User: What is the target, and where is its binding site?

Advisor: It is a stress-response A/B barrel domain-containing protein. The site lies on its helices, where hydrophobic and aromatic side chains sit among charged ones.

User: The target sequence is: MVKHILFVKMKDNSIEQCEKVKALFLSMKEQIPFLREVQVGIDYLHSQRSYDVVLELVVDDRQALEDYQKNTYHVEKVKPYIHAVRSGSATVDYEY

The starting nanobody is: EVQLVESGGGLVQTGGSLRLSCTASGSITIFNLMGWYRQVPGTQYELVAGIVDNGSLYYEDSVKGRFTISRDNAKNTLYLQMNSLKPEDTGMYYCAGFRFSTGRTSWGQGTQVTVSS

Co-folded model of the target and the binder:
């Protein structure tokens, strides 16, 4: 299994904007059927080191992660929206 | 269902400019993401430039600094100003709007842009 974790820093971290991002991320579960798990959280602490939204994906292997990165829904809808509203991001990818 | 109609494509020489327009039959403020897609031969539309519901902009790296997306909500119209055009900008350009609530994308019919050397 491979887990992909993405932390998003929002230009506008209002709850309204974070909830839109959460809804978009959760929609990937239905639109990208090979995703095993899709989990999304919105940060509540707002510390100096905090990000605003976290995405956790589980896929079968490294190839499935590459297929996700190239997936039409991800590339055409998810990625452009996130790139437009984010001020920064960080990722971790690991096998388990 | 909102209808989208593109115009402004055509033939232009390298270094030239074009302005694409996309007129909607209804309000464009319903879209969470609206933008100009270019069709890659064979399979996929690639988003070239987009504007999201909070007004933030997206540009594909290859067009940054050359293309400017804008909208006029009162006229229900989306624009793409394309400057310093290159032969690799050649393609069919589509206006599209995406709504999270429906998961659906509204597409225009496309307008051809051809850049000659």
């Amino acid at each position: 299994m491979v887990k992909h974790i993405l932390f998003v820093k929002m230009k506008d971290n209002s709850i309204e904007q974070c909830e839109k991002v959460k809804a978009l991320f959760l929609s990937m579960k239905e639109q990208i059927p090979f995703l095993r798990e899709v989990q999304v959280g919105i940060d509540y602490l707002h510390s100096q080191r905090s990000y605003d939204v976290v995405l956790e994906l589980v896929v079968d292997d490294r190839q499935a992660l590459e297929d996700y990165q190239k997936n039409t829904y991800h590339v055409e809808k998810v990625k452009p929206y996130i790139h437009a509203v984010r001020s920064g991001s960080a990722t971790v990818d690991y096998e388990y | 269902e909102v209808q989208l109609v593109e115009s402004g494509g055509g033939l232009v020489q390298t270094g030239g400019s074009l302005r694409l327009s996309c007129t909607a039959s209804g309000s464009i403020t319903i879209f969470n993401l609206m933008g100009w897609y270019r069709q890659v031969p064979g399979t996929q539309y690639e988003l070239v430039a987009g504007i999201v519901d909070n007004g933030s902009l997206y540009y594909e790296d290859s067009v940054k600094g050359r293309f400017t997306i804008s909208r006029d909500n009162a006229k229900n119209t989306l624009y793409l100003q394309m400057n310093s055009l290159k032969p690799e900008d050649t393609g069919m350009y589509y206006c599209a709007g995406f709504r999270f609530s429906t998961g659906r994308t509204s597409w225009g019919q496309g307008t051809q842009v051809t850049v000659s050397s």

How do they meet?

Advisor: All structures and outcomes here are computed rather than measured, with each effect taken from comparing predicted interfaces. Numbering is sequential along each chain.

In the binder's CDR2, V52 lies against target Y81 and A84, while D53 forms a salt bridge with target K20. In CDR3, F98 meets target Y73 and K77, and F100 meets target K20, L24 and Y81. The framework contributes too: Y37 hydrogen-bonds to the backbone of target E76, and L47 rests on target P80.

User: What does L33V/F100W do to the binder?

Advisor: Predicted affinity is far lower, and the model finds no reliable placement. CDR1's L33 only grazes target E76, K77, P80 and Y81, while F100 sits against target L24. Tryptophan may be too bulky there, but the two substitutions cannot be separated. The starting design remains the incumbent, the best so far and the base for each trial until beaten.

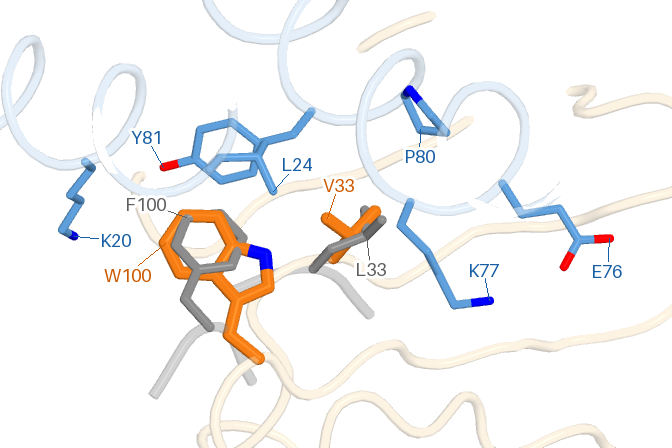
L33V/F100W near target K20, L24, K77 and Y81, with old side chains gray, new ones orange and target residues blue. Each close-up shows one of several predicted models, with close polar atoms joined by dashes; the description keeps to bonds found in a majority of the models.

User: What about V52I/L57V in CDR2?

Advisor: It is predicted to bind more weakly. I52 meets target Y81 and A84 as valine does, and binder position 57 still only brushes target A84. The contacts do not explain the drop.

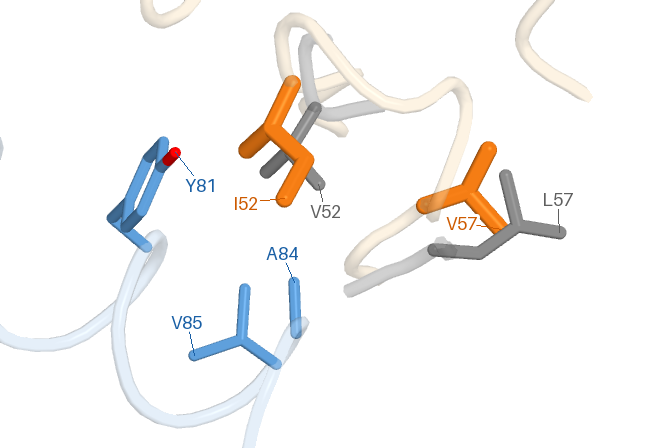
V52I/L57V beside target Y81, A84 and V85.

User: And S56M/Y58N, in the same loop?

Advisor: This comes out ahead in the prediction and becomes the incumbent. Methionine keeps serine's contact with target A84 and also reaches K11 and V85. N58 trades the tyrosine's packing against target P80 and H83 for a hydrogen bond to the P80 backbone and contact with A84. Either the longer reach or the new bond could be responsible.

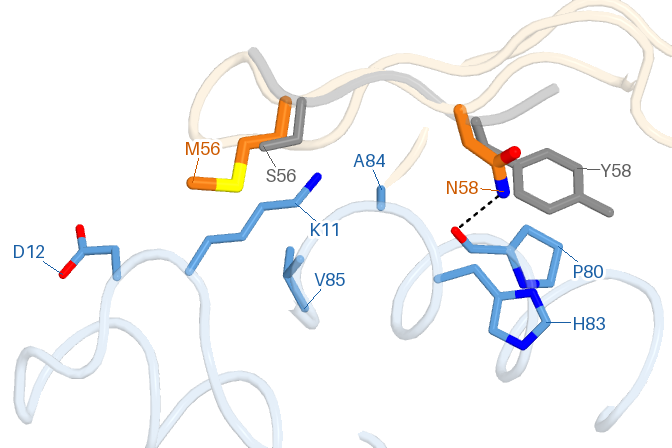
S56M/Y58N with target K11, P80, H83, A84 and V85.

User: How does D53E/T102V fare?

Advisor: Predicted binding is weaker. E53 keeps the salt bridge to target K20 and the hydrogen bond to Y81, but stops packing against that ring, and binder V52 loses target A84. In CDR3, V102 gives up a faint contact with target Q31. The longer acid may fit less neatly despite its identical charge.

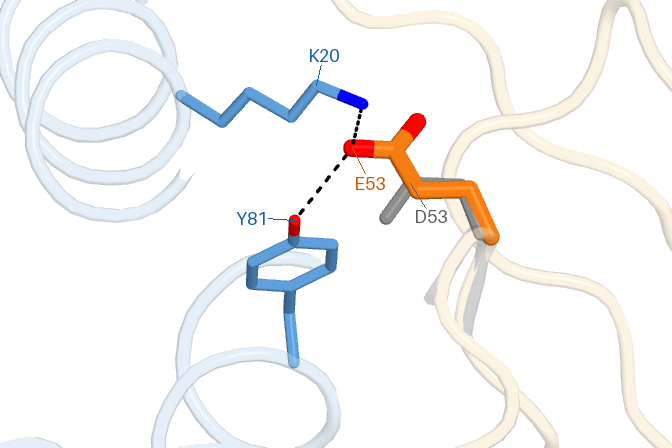
D53E beside target K20 and Y81.

User: What happens with F98Q/F100Y in CDR3?

Advisor: It falls far behind in the prediction, with no dependable pose. The two phenylalanines together cover target K20, L24, Y73, K77 and Y81. Both substitutions add polarity, which plausibly suits this patch of rings and aliphatic chains poorly.

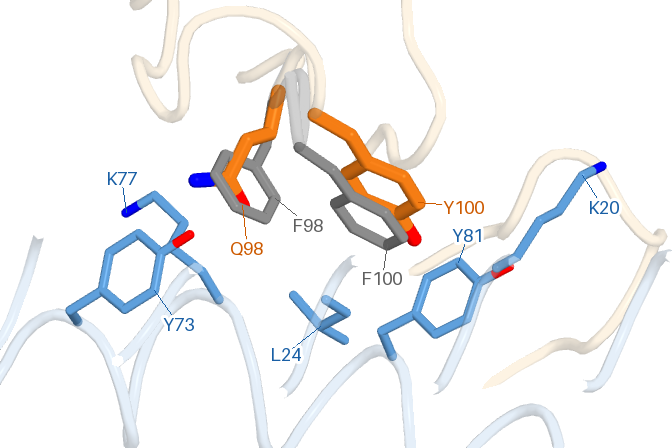
F98Q/F100Y laid onto the earlier design's pose, with target L24, Y73, K77 and Y81.

User: And G103K/T105R, further along CDR3?

Advisor: Predicted affinity is much lower. K103 contacts target Q31, which glycine only skims, and makes a backbone hydrogen bond to target K77. R105 gains a salt bridge with target E76, but loses threonine's hydrogen bond to K77 and puts a positive charge beside that lysine. Repulsion may outweigh the added contacts.

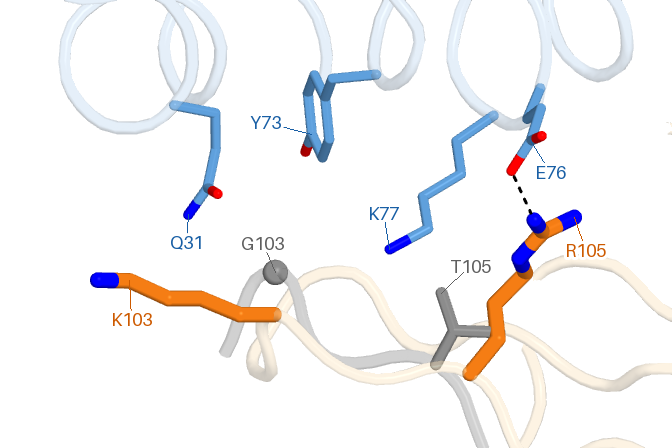
G103K/T105R with target Q31, Y73, E76 and K77.

User: What does F100M/G103H give?

Advisor: Predicted binding is about the same, so the incumbent stays. M100 holds target L24 and Y81 but loses K20, while H103 settles against target Q31 and Y73. Binder D53 and M56 lose some packing, so gains and losses may cancel.

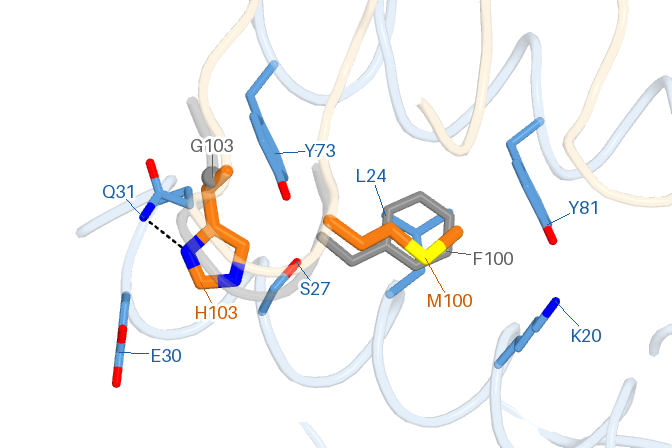
F100M/G103H near target L24, Q31, Y73 and Y81.

User: How about D53N/T105Y?

Advisor: It is predicted to bind far more weakly, and no trustworthy complex emerges. Asparagine removes the charge that pairs with target K20, and tyrosine puts a large ring where threonine hydrogen-bonds to target K77. Either could be costly.

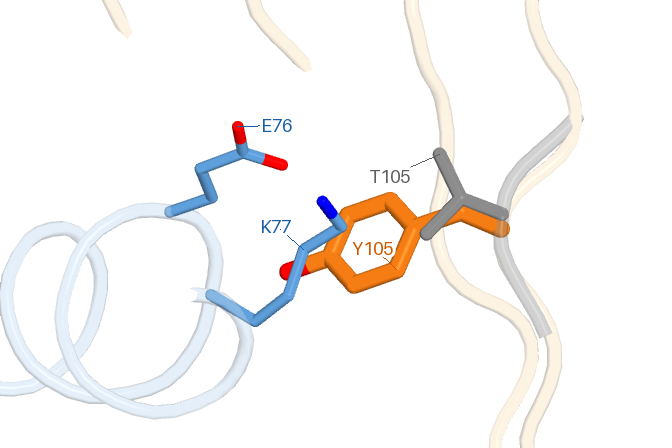
T105Y laid onto the earlier design's pose, beside target E76 and K77.

User: And N58R/F100S?

Advisor: Predicted affinity is far lower, with the binder's placement uncertain. Arginine replaces the short amide bonded to the backbone of target P80. Serine is probably too small and polar to cover target L24 and Y81 as phenylalanine does.

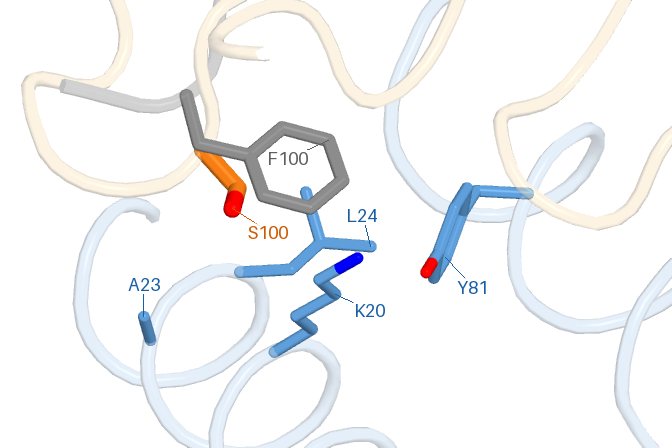
F100S near target K20, A23, L24 and Y81.

User: What comes of L33I/N54H?

Advisor: It comes out far behind in the prediction and has no reliable pose. In CDR2, N54 rests against target Q17 and hydrogen-bonds to it, which histidine may not reproduce. Isoleucine also brings branching nearer the backbone at binder position 33, so the cause is unresolved.

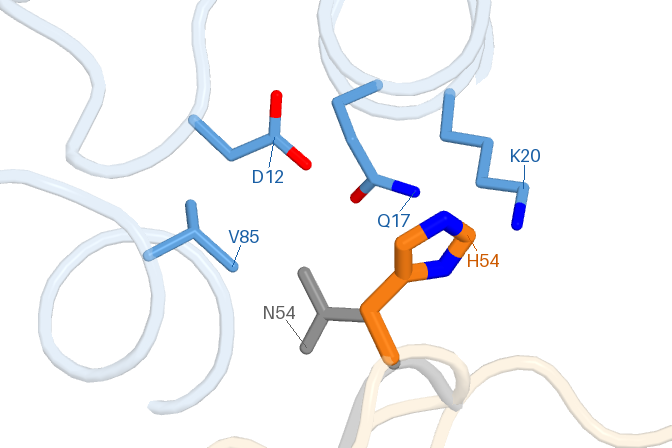
N54H with target D12, Q17, K20 and V85.

User: What about V52L/M56A?

Advisor: Predicted binding is much weaker, and the model cannot place the binder confidently. Leucine reshapes the side chain facing target Y81 and A84, while alanine lacks methionine's reach toward target K11 and V85. A poor fit at binder position 52 is one possible reason.

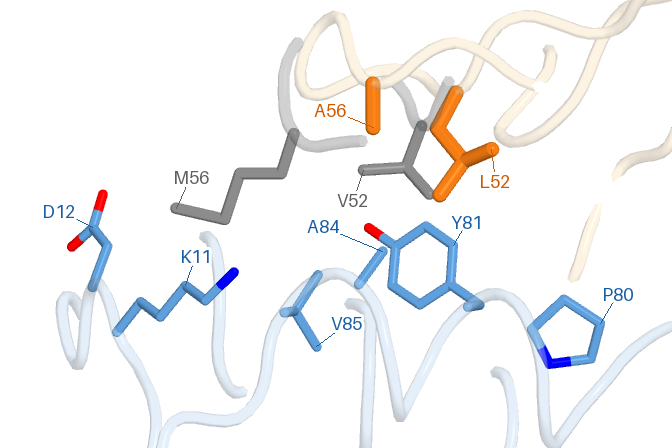
V52L/M56A near target K11, Y81, A84 and V85.

User: And V52F/R99N?

Advisor: Predicted affinity is far lower, again without a dependable structure. CDR3's R99 has no consistent target contact, so the likelier problem is a ring crowding valine's place against target Y81 and A84. An indirect effect of R99N on its loop remains possible.

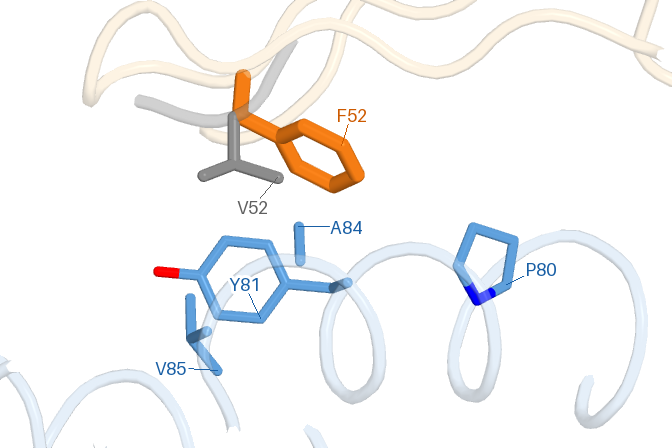
V52F beside target P80, Y81, A84 and V85.

User: How does L33F/T105I do?

Advisor: It is predicted to bind much more weakly. F33 presses on target P80 and Y81, which leucine only grazes, and I105 touches target K77 without threonine's hydrogen bond. Binder V52 moves from target A84 to V85. Hydrogen bonds also disappear from binder D53 to target Y81 and from the binder's Y45 backbone to target E76. The added packing seems a poor trade for these polar contacts.

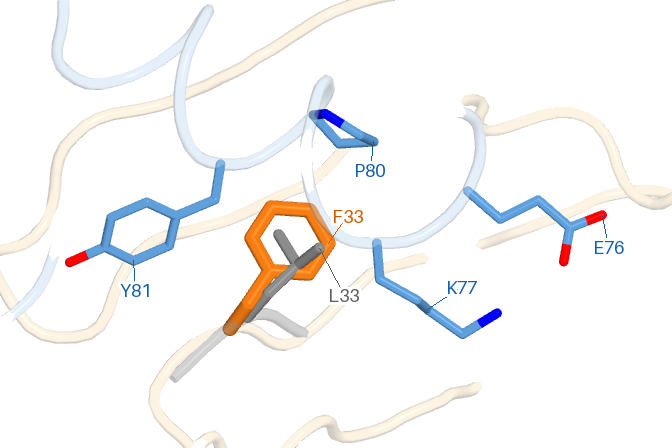
L33F with target E76, K77, P80 and Y81.

User: What does M56S/F100L do?

Advisor: Predicted affinity is higher, making this the incumbent. The restored S56 touches only target A84, giving up K11 and V85, and binder N58 loses its A84 contact. L100 keeps target L24 and gains A23 while releasing K20 and Y81. Methionine's reach is evidently dispensable here, and a compact aliphatic side chain may suit position 100 better than a ring.

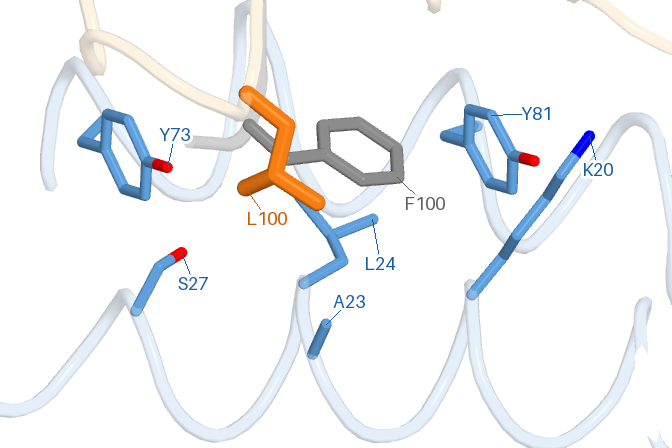
F100L near target K20, A23, L24 and Y81.

User: And L100I/T105S?

Advisor: It is predicted to bind more tightly, and both substitutions carry forward. I100 keeps target A23 and L24 and recovers Y81. S105 hydrogen-bonds to target K77, where the previous incumbent's threonine only makes packing contact. Both changes look useful, though neither is tested alone.

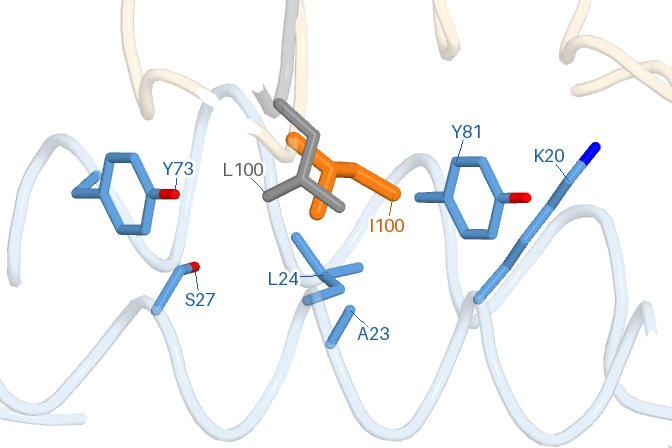
L100I beside target A23, L24 and Y81.

User: What happens with L33I/S56V?

Advisor: Predicted binding is far weaker. V56 meets target A84 as serine does, but I33 now leans on target K77 and Y81, and the binder shifts. Binder N32 and N54 gain contacts, while framework Y37 and Y45 lose their hold on target E76. Every trial replacing L33 fares badly, suggesting that this leucine helps set the binder's orientation.

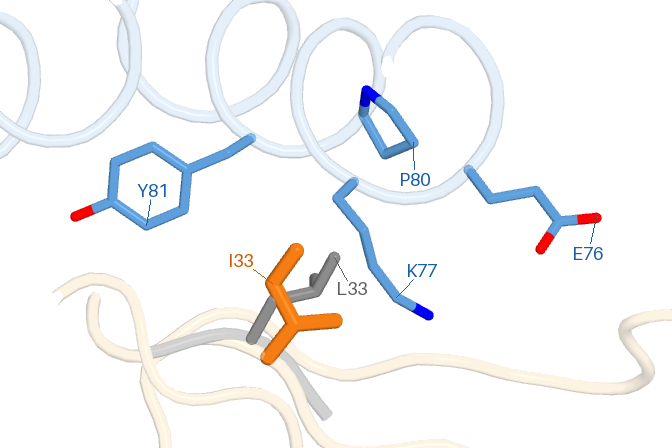
L33I with target E76, K77, P80 and Y81.

User: How about N58T/G103R?

Advisor: It comes out behind in the prediction. R103 reaches target S27, E30 and Q31, forming a salt bridge with E30. However, T58 touches target A84 instead of bonding to the P80 backbone, and binder Y45, D53 and N54 lose contacts. The salt bridge apparently does not compensate.

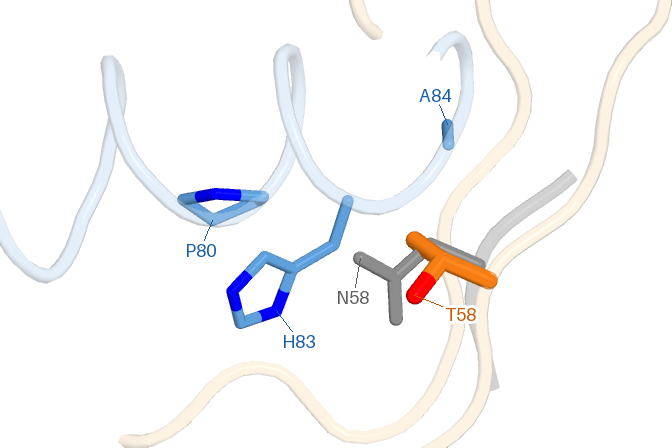
N58T beside target P80, H83 and A84.

User: And N58Y/I100F?

Advisor: Predicted affinity is much lower with these starting residues restored. Y58 lies against target P80 and H83 without the backbone hydrogen bond, and F100 keeps target L24 and Y81 but loses A23. Binder L33 gains target K77, while binder Y45 loses its bond to target E76. This supports N58 and I100 as a pair, without dividing the credit.

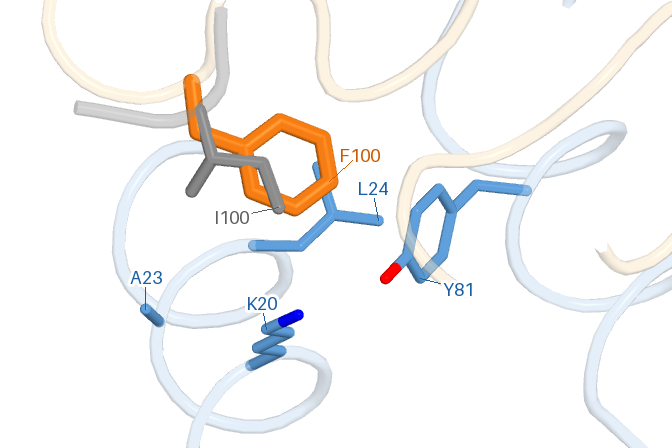
I100F near target K20, A23, L24 and Y81.

User: What does N58F/G103I give?

Advisor: It is predicted to bind more weakly. I103 adds packing against target S27, Q31 and Y73, but F58 merely brushes target P80, and its ring cannot replace asparagine's hydrogen bond. Binder Y45 and N54 lose hydrogen bonds too, and D53 loses packing against target K20. Those losses probably outweigh the gain.

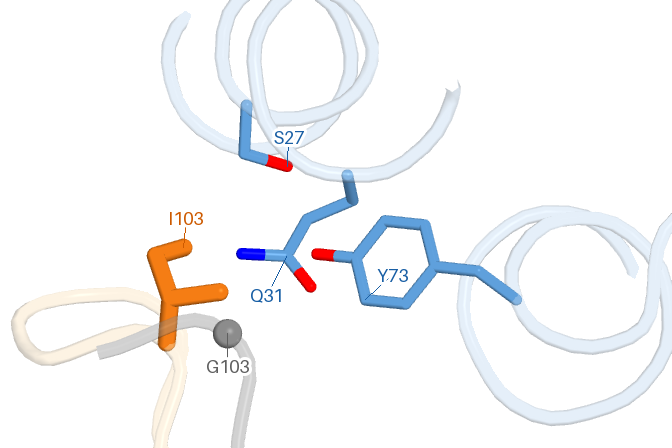
G103I with target S27, Q31 and Y73.

User: Which design is best overall?

Advisor: The incumbent from the L100I/T105S trial, which differs from the start by Y58N/F100I/T105S. Its predicted affinity is far higher than the starting design's, and its interface is modelled with confidence.

Its sequence is: EVQLVESGGGLVQTGGSLRLSCTASGSITIFNLMGWYRQVPGTQYELVAGIVDNGSLNYEDSVKGRFTISRDNAKNTLYLQMNSLKPEDTGMYYCAGFRISTGRSSWGQGTQVTVSS

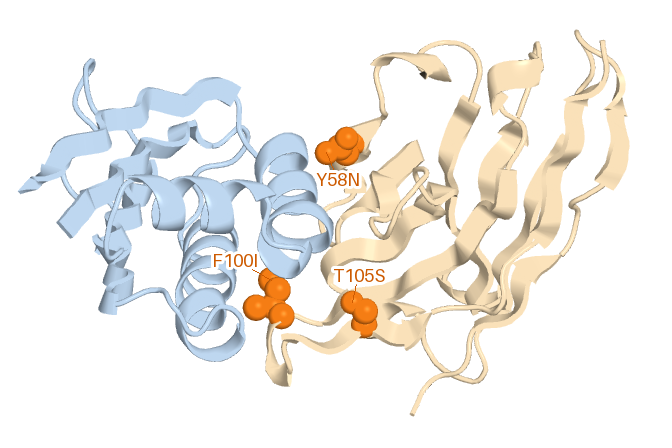
The whole final complex, with the target pale blue, the binder pale orange and side chains differing from the start as orange spheres.

User: What does this target want from a binder?

Advisor: Because substitutions come in pairs, preferences at single positions are inferences. The predictions favor a hydrophobic center: binder F98 against target L24, Y73 and K77, a branched aliphatic I100 against target A23, L24 and Y81, and a small V52 against target Y81 and A84.

Around it, they favor short polar side chains: binder D53 for target K20 and Y81, N54 for target Q17, N58 for the target's P80 backbone, and S105 for target K77. Serine suffices at binder position 56. Framework Y37 and Y45 hold target E76, and L47 covers target P80.

In the binder, the predictions disfavor replacing L33, enlarging V52, putting an aromatic or small polar residue at 100, and placing bulk or positive charge at 105. Larger residues at 103 add contacts without a predicted gain in any pairing tried, so the favored course is to preserve the existing hydrogen bonds before reaching for more surface.